# Interface edits in a minibinder against a bacterial tRNA methyltransferase

The target is a putative bacterial tRNA (cytidine(34)-2'-O)-methyltransferase.

Target sequence: MNVVLLEPEIHWNTGNIGRTCLGLGATLHLVEPLGFSLDAKEVRRAGLDYWDKVDLKVHKSWTDLVLSVPNEQGLRFFSSDGLQDFWQAPYEPDCWLVFGKESVGLPAHIKEKFAAETYRIPHSDAIRSLNLSTAVGIVLYEAVRKQRARAGRLPSRA

Starting binder sequence: SYLDEGSPEGREMYRRQRRLFERVIYPARLRERGLDPEKDADPEELDRLFAAYYRRVMRALARREARRRQ

Predicted structure:
Amino acid sequence: MNVVLLEPEIHWNTGNIGRTCLGLGATLHLVEPLGFSLDAKEVRRAGLDYWDKVDLKVHKSWTDLVLSVPNEQGLRFFSSDGLQDFWQAPYEPDCWLVFGKESVGLPAHIKEKFAAETYRIPHSDAIRSLNLSTAVGIVLYEAVRKQRARAGRLPSRA
Amino acid sequence: SYLDEGSPEGREMYRRQRRLFERVIYPARLRERGLDPEKDADPEELDRLFAAYYRRVMRALARREARRRQ
Repeated sequence: MNVVLLEPEIHWNTGNIGRTCLGLGATLHLVEPLGFSLDAKEVRRAGLDYWDKVDLKVHKSWTDLVLSVPNEQGLRFFSSDGLQDFWQAPYEPDCWLVFGKESVGLPAHIKEKFAAETYRIPHSDAIRSLNLSTAVGIVLYEAVRKQRARAGRLPSRA
Repeated sequence: SYLDEGSPEGREMYRRQRRLFERVIYPARLRERGLDPEKDADPEELDRLFAAYYRRVMRALARREARRRQ
């Protein structure tokens, strides 16, 4: 599985997402520009003992990210403007889960081009949106749940 | 089915697409033309552009659903 953050702005969210990705064996992709530095000092301020272990890829642009995707049909986009609920998304083992930046979410041209592949996490009208790291955690665990259900029962620890 | 426009699911799909187009897509298109969404929005233009957008998105959703049934 691949998690893509488009132009993430807040290092705490990216750091928390990195830990979740490491815990599930997912690759983390960051698309520049970033609102923070990846220098070890800023990572340490985020409290990330795990950062050196994260499978991390950094891309100069959305175009560069798309060039490294094997099949654009494997892209899934997450936005409060999604046309279907996130439980409805197909979560293949090599899927690419794309999230927007904290301040404004996904760019409008992506929402337009990929409207049929854009999904939402339901929430009440009491909030405008979920925190980015929370949204990624919710989607990643649903994807893992569906992949394990499709493969049958989880592999035995024995 | 959300592909059935007469169904409750189809009507909700239409409403979600309409909101996305009105609040996000059409304003962004106006800004790319150097226009102000609050002053230069044209309801008749919006309706025409939305109709084309809606048909395109519904075709994409139908194609995806057909692939899942193979």

All structures and binding outcomes described here are computed predictions, not experimental measurements.

## 1. A28S/R64Q

A28S/R64Q is predicted to bind more tightly than the starting design and becomes the running best. On binder helix 2, Q64 replaces arginine's salt bridge to target E117 with a hydrogen bond, keeping bonds to target Q84 and the A116 backbone but losing Y119. On helix 1, residue 28 still only grazes target A108. Neither edit can be credited alone.

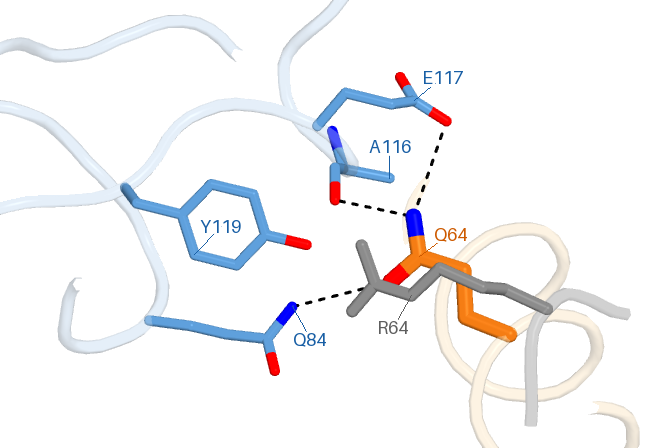
R64Q (old side chain gray, new orange) with target Q84, A116, E117 and Y119 (blue). In every panel, a dashed line is a polar contact in that particular model; the text follows the consensus of the predictions, so the two can differ.

## 2. V24I/Y53F

V24I/Y53F is expected to enhance affinity and is carried forward. I24 on helix 1 still meets target A108, and F53 on helix 2 still meets target E112 and A115. An added carbon and a removed hydroxyl may suit these partly nonpolar contacts. Binder Y2 and R16 regain packing against target Q84 and L83, respectively.

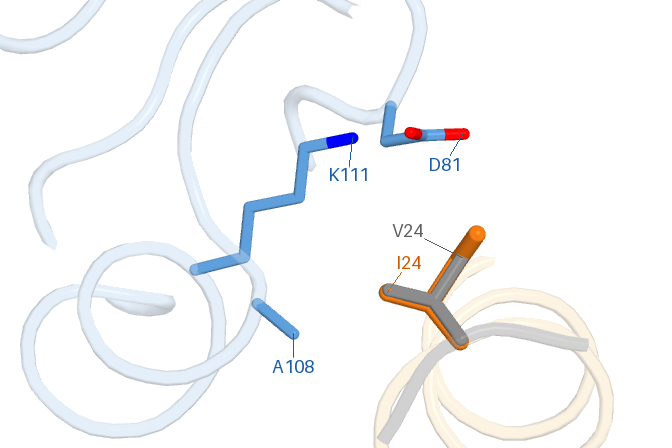
V24I with target D81, A108 and K111.

## 3. Y2P/I25V

With Y2P/I25V, predicted binding is much weaker, and the running best stands. Binder loop residue Y2 rests against target Q84 beforehand, and I25 on helix 1 against target E112. The variant cannot be placed reliably, so its contacts are unknown.

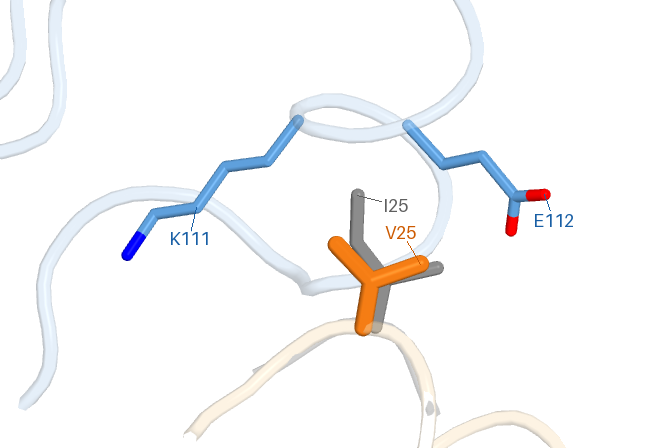
I25V, overlaid on the earlier pose, with target K111 and E112.

## 4. F53Y/Q64M

F53Y/Q64M is predicted to destabilize the complex and is dropped. Binder residue 53 keeps its partners, while M64 touches target A116 and E117 without glutamine's hydrogen bonds. Their loss may contribute, as may that of binder R16's salt bridge to target D85.

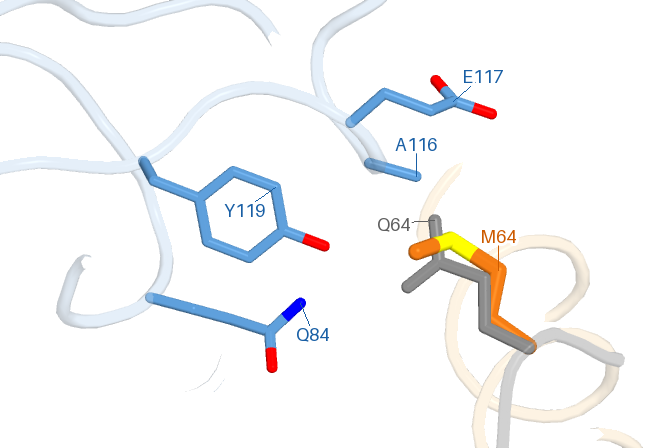
Q64M with target Q84, A116, E117 and Y119.

## 5. I24E/Q64I

I24E/Q64I is far less likely to bind, by the model, and is discarded. Binder E24 trades contact with target A108 for a salt bridge to K111, but lies near the like-charged D81. Binder I64 touches target Q84 and forfeits glutamine's hydrogen bonds. The binder shifts, and its R16 leaves target L83.

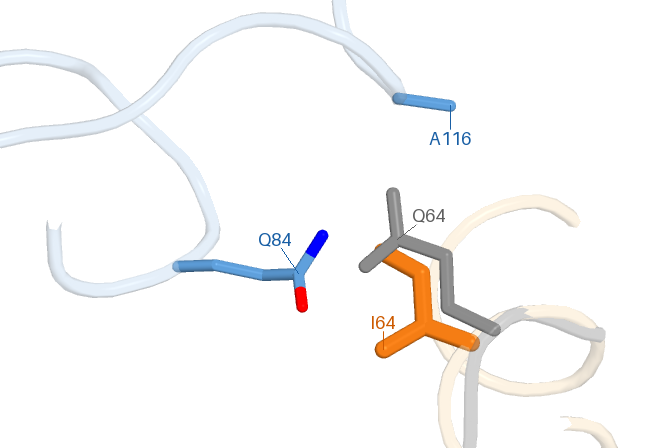
Q64I, with the old binder overlaid on the new pose, beside target Q84 and A116.

## 6. Y2L/I25V

Y2L/I25V is expected to reduce affinity sharply and is not kept. The smaller side chains still reach target Q84 and E112, respectively, so the contacts do not explain the decline.

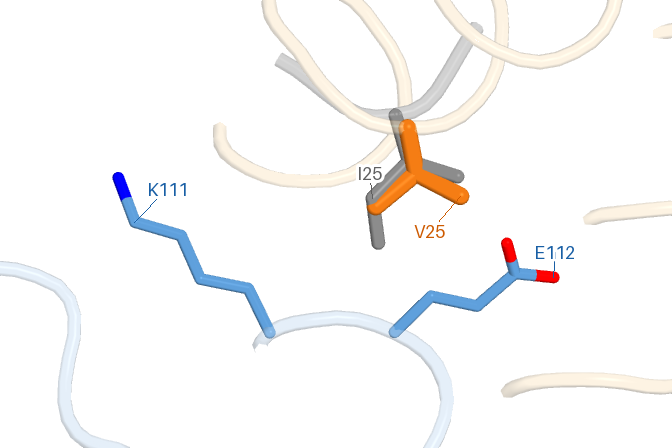
I25V with target K111 and E112.

## 7. I25V/A60N

I25V/A60N is predicted to bind much more weakly and is set aside. It shortens the side chain against target E112 and enlarges a helix 2 alanine that only brushes target A116. Without a dependable pose, the cause is unresolved.

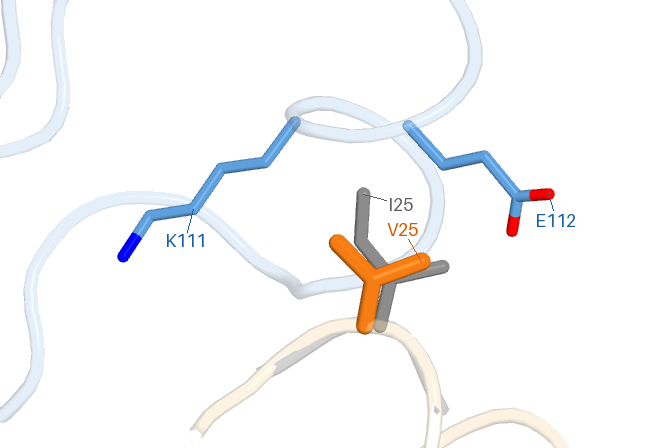
I25V, placed on the earlier pose, beside target K111 and E112.

## 8. Q17Y/R56K

Q17Y/R56K is predicted to destabilize the complex greatly and is dropped. On helix 1, Y17 retains target L83 and adds packing and a backbone hydrogen bond at A115. On helix 2, K56 loses arginine's bond to the target E112 backbone, perhaps because lysine is shorter. Binder Y2, M13 and R16 also lose interactions with the target's L83–D85 loop.

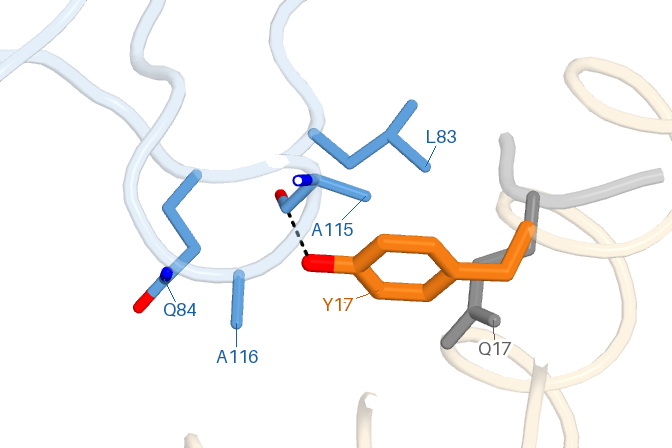
Q17Y with target L83, Q84, A115 and A116.

## 9. Y2T/V57L

For Y2T/V57L, predicted binding is far weaker, leaving the running best unchanged. Binder T2 loses target Q84. On helix 2, L57 reaches target L83 as well as A115 and A116, while binder R16 loses target L83 and D85. The larger leucine may crowd R16 away from this loop.

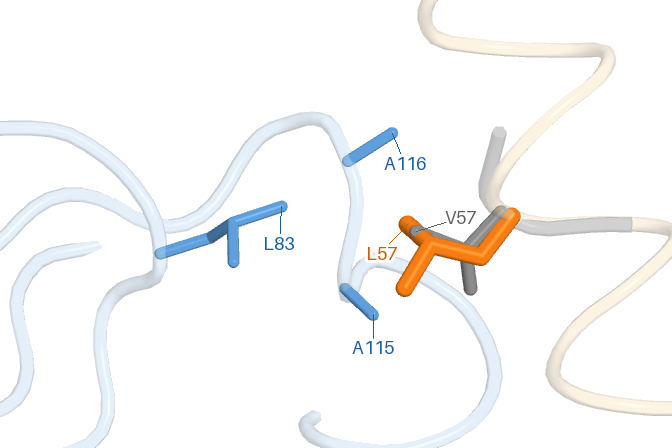
V57L with target L83, A115 and A116.

## 10. Y2T/F53M

Y2T/F53M leaves predicted affinity about the same and is not adopted. Binder T2 gives up target Q84, and M53 gives up target E112 and A115. Both aromatic contacts thus appear dispensable, which suggests that V57L is the costlier edit in variant 9.

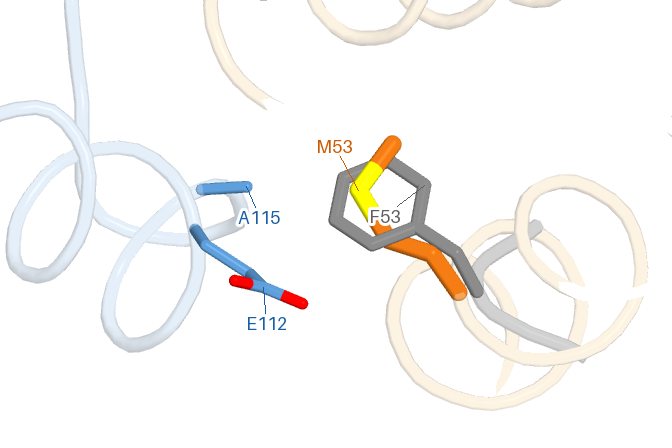
F53M with target E112 and A115.

## 11. I25V/S28Y

I25V/S28Y is predicted to bind about as tightly as the running best, which stays. Binder V25 still touches target E112, while Y28 turns a glancing contact into packing against target A108 and H109. The ring may offset a cost of valine, although neither edit is tested alone.

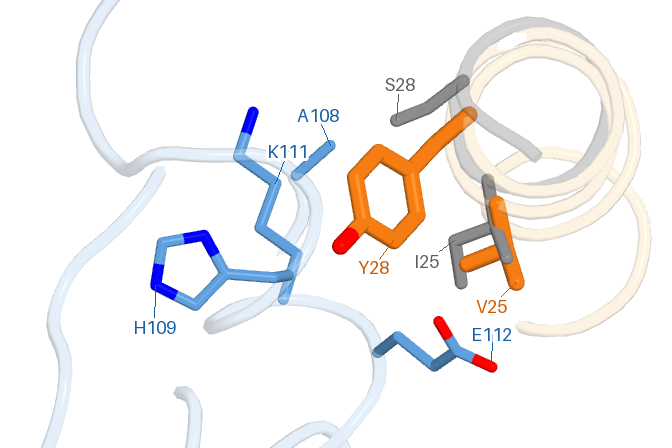
S28Y and I25V with target A108, H109, K111 and E112.

## 12. I25N/R56E

The model finds I25N/R56E much less likely to bind, and it is discarded. No trustworthy pose emerges. Asparagine removes a hydrophobic contact surface for target E112, and glutamate could repel the same residue, whose backbone arginine had bonded.

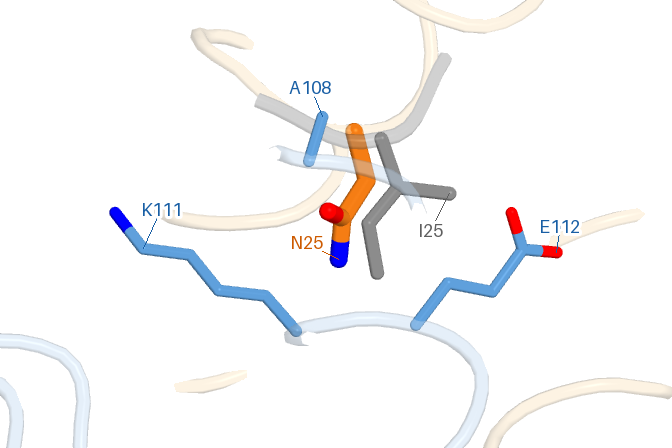
I25N, overlaid on the earlier pose, with target A108, K111 and E112.

## 13. A60I/Q64M

A60I/Q64M is expected to reduce affinity greatly and is not kept. Binder I60 presses against target L83 and A116, where alanine made little contact, and M64 exchanges hydrogen bonds for packing against target Q84 and A116. The binder moves, detaching its Y2 from target Q84 and its R16 from target L83. Added bulk and lost polar anchoring could both contribute.

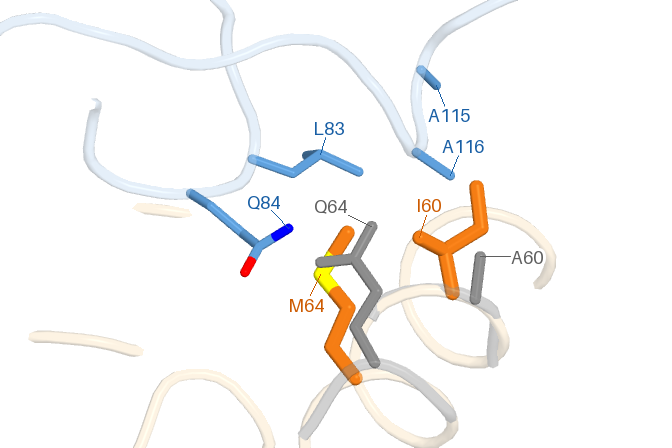
Q64M and A60I, with the old binder overlaid on the new pose, beside target L83, Q84, A115 and A116.

## 14. I25M/L61I

Predicted binding is much weaker with I25M/L61I, which is dropped. Binder M25 retains target E112, and I61 on helix 2 retains target A116 while adding Q84. These contacts leave the result unexplained.

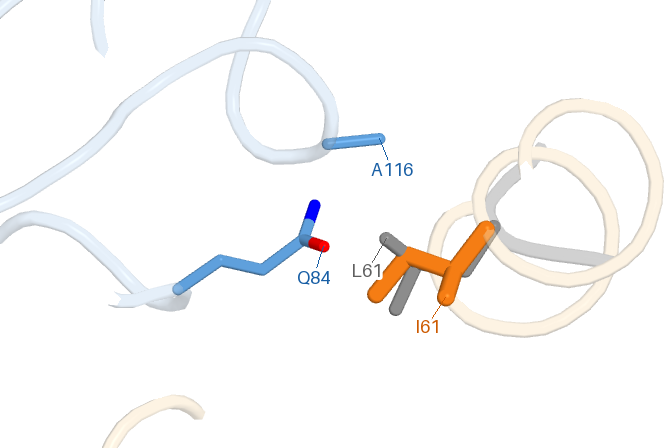
L61I with target Q84 and A116.

## 15. Q17N/L20E

Q17N/L20E is predicted to destabilize the complex severely and is set aside. Binder N17 still touches target L83. On helix 1, E20 replaces leucine's packing against target D81 and K111 with a salt bridge to K111, probably offset by repulsion from D81, as in variant 5. Binder R16 also loses target L83 and D85.

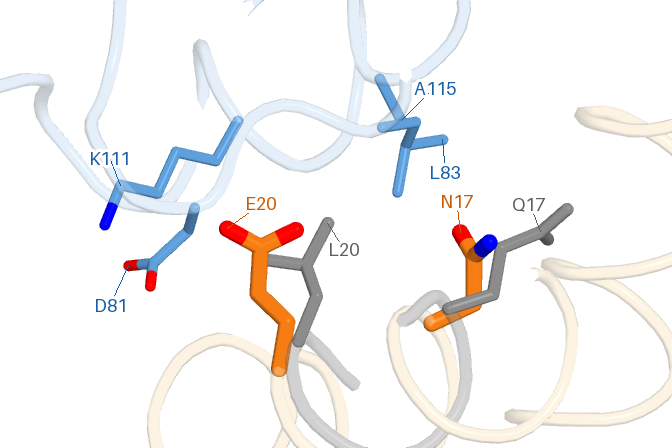
L20E and Q17N with target D81, L83, K111 and A115.

## 16. I25V/R56F

I25V/R56F is far less likely to bind, by the model, so the running best holds. Both original residues engage target E112, and a phenyl ring cannot supply arginine's hydrogen bond. This explanation is tentative because the variant's placement is uncertain.

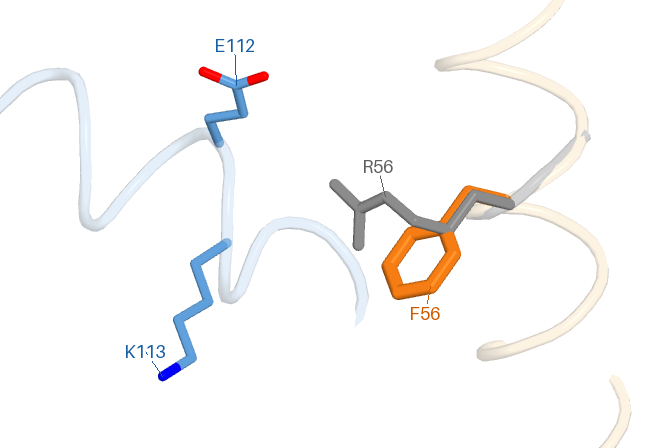
R56F, overlaid on the earlier pose, with target E112 and K113.

## 17. Y2L/I24Q

Y2L/I24Q is predicted to bind far more weakly and is discarded. No reliable structure shows what becomes of the contacts with target Q84 and A108. A polar side chain may suit A108 poorly, but Y2L also occurs in variant 6 and could share responsibility.

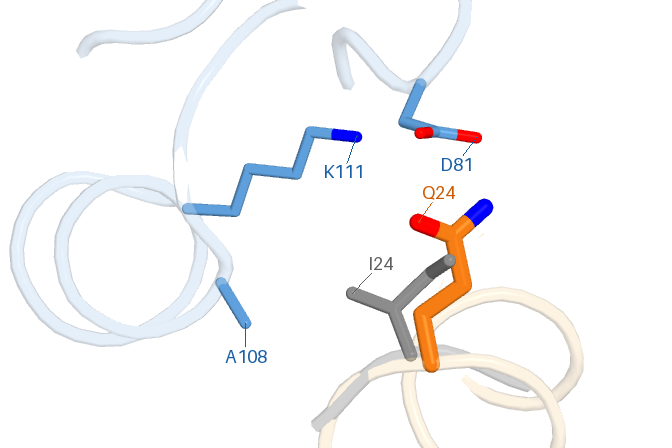
I24Q, overlaid on the earlier pose, with target D81, A108 and K111.

## 18. D47N/Q64N

D47N/Q64N is predicted to stabilize the complex and becomes the running best. Binder N64 keeps the hydrogen bonds to target E117 and the A116 backbone, and binder R68 gains one to target Y119. Residue 47 on helix 2 has no lasting target contact in either form. The shorter amide at 64 may fit better, though removing a negative charge at 47 could also help.

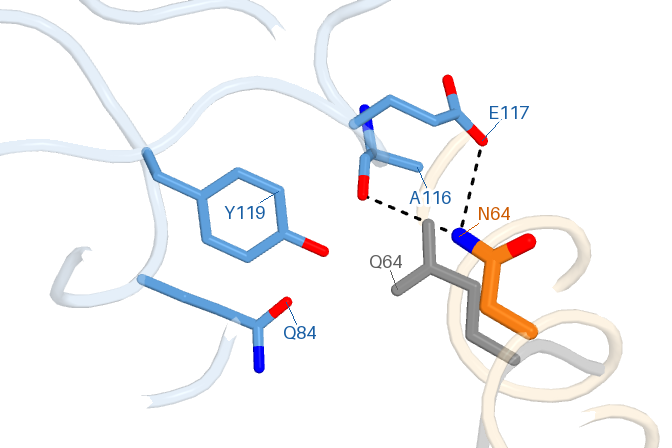
Q64N with target Q84, A116, E117 and Y119.

## Final design and target preferences

The overall best design carries V24I/A28S/D47N/Y53F/R64N and is predicted to bind much more tightly than the start, with a confidently modelled interface.

Final binder sequence: SYLDEGSPEGREMYRRQRRLFERIIYPSRLRERGLDPEKDADPEELNRLFAAFYRRVMRALARNEARRRQ

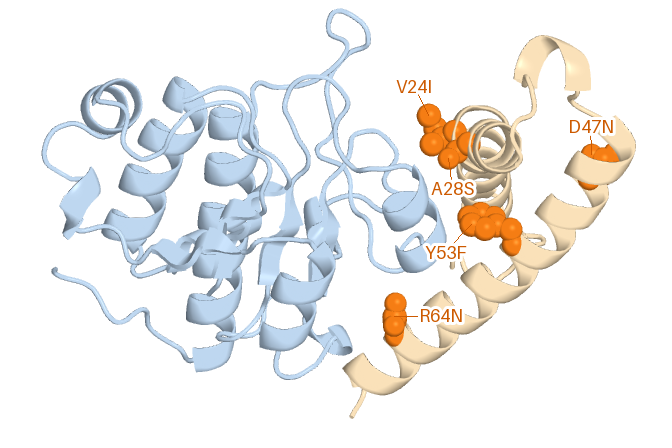
The final complex, with the target pale blue, the binder pale orange and side chains that differ from the start as orange spheres.

The predictions favor a binder that holds the target's D81–D85 loop together with its A108–Y119 stretch. At the loop, binder M13, R16 and Q17 gather around target L83, and R16 pairs with target D85. At target E112, the favored arrangement is binder I25 for packing, R29 for a salt bridge and R56 for a backbone hydrogen bond. Valine at 25 maintains predicted affinity only alongside S28Y.

The model also favors aliphatic side chains at binder 20 and 24, facing target D81, K111 and A108, and retention of binder V57, A60 and L61 near target A115 and A116. Binder 64 fares best with a neutral amide that bonds to target A116 and E117, while the rings at binder 2 and 53 appear less essential.

The predictions disfavor glutamate near target D81, added bulk at binder 57 or 60, nonpolar residues at 64 and replacement of R56. Because every variant pairs two edits, each of these preferences remains an inference.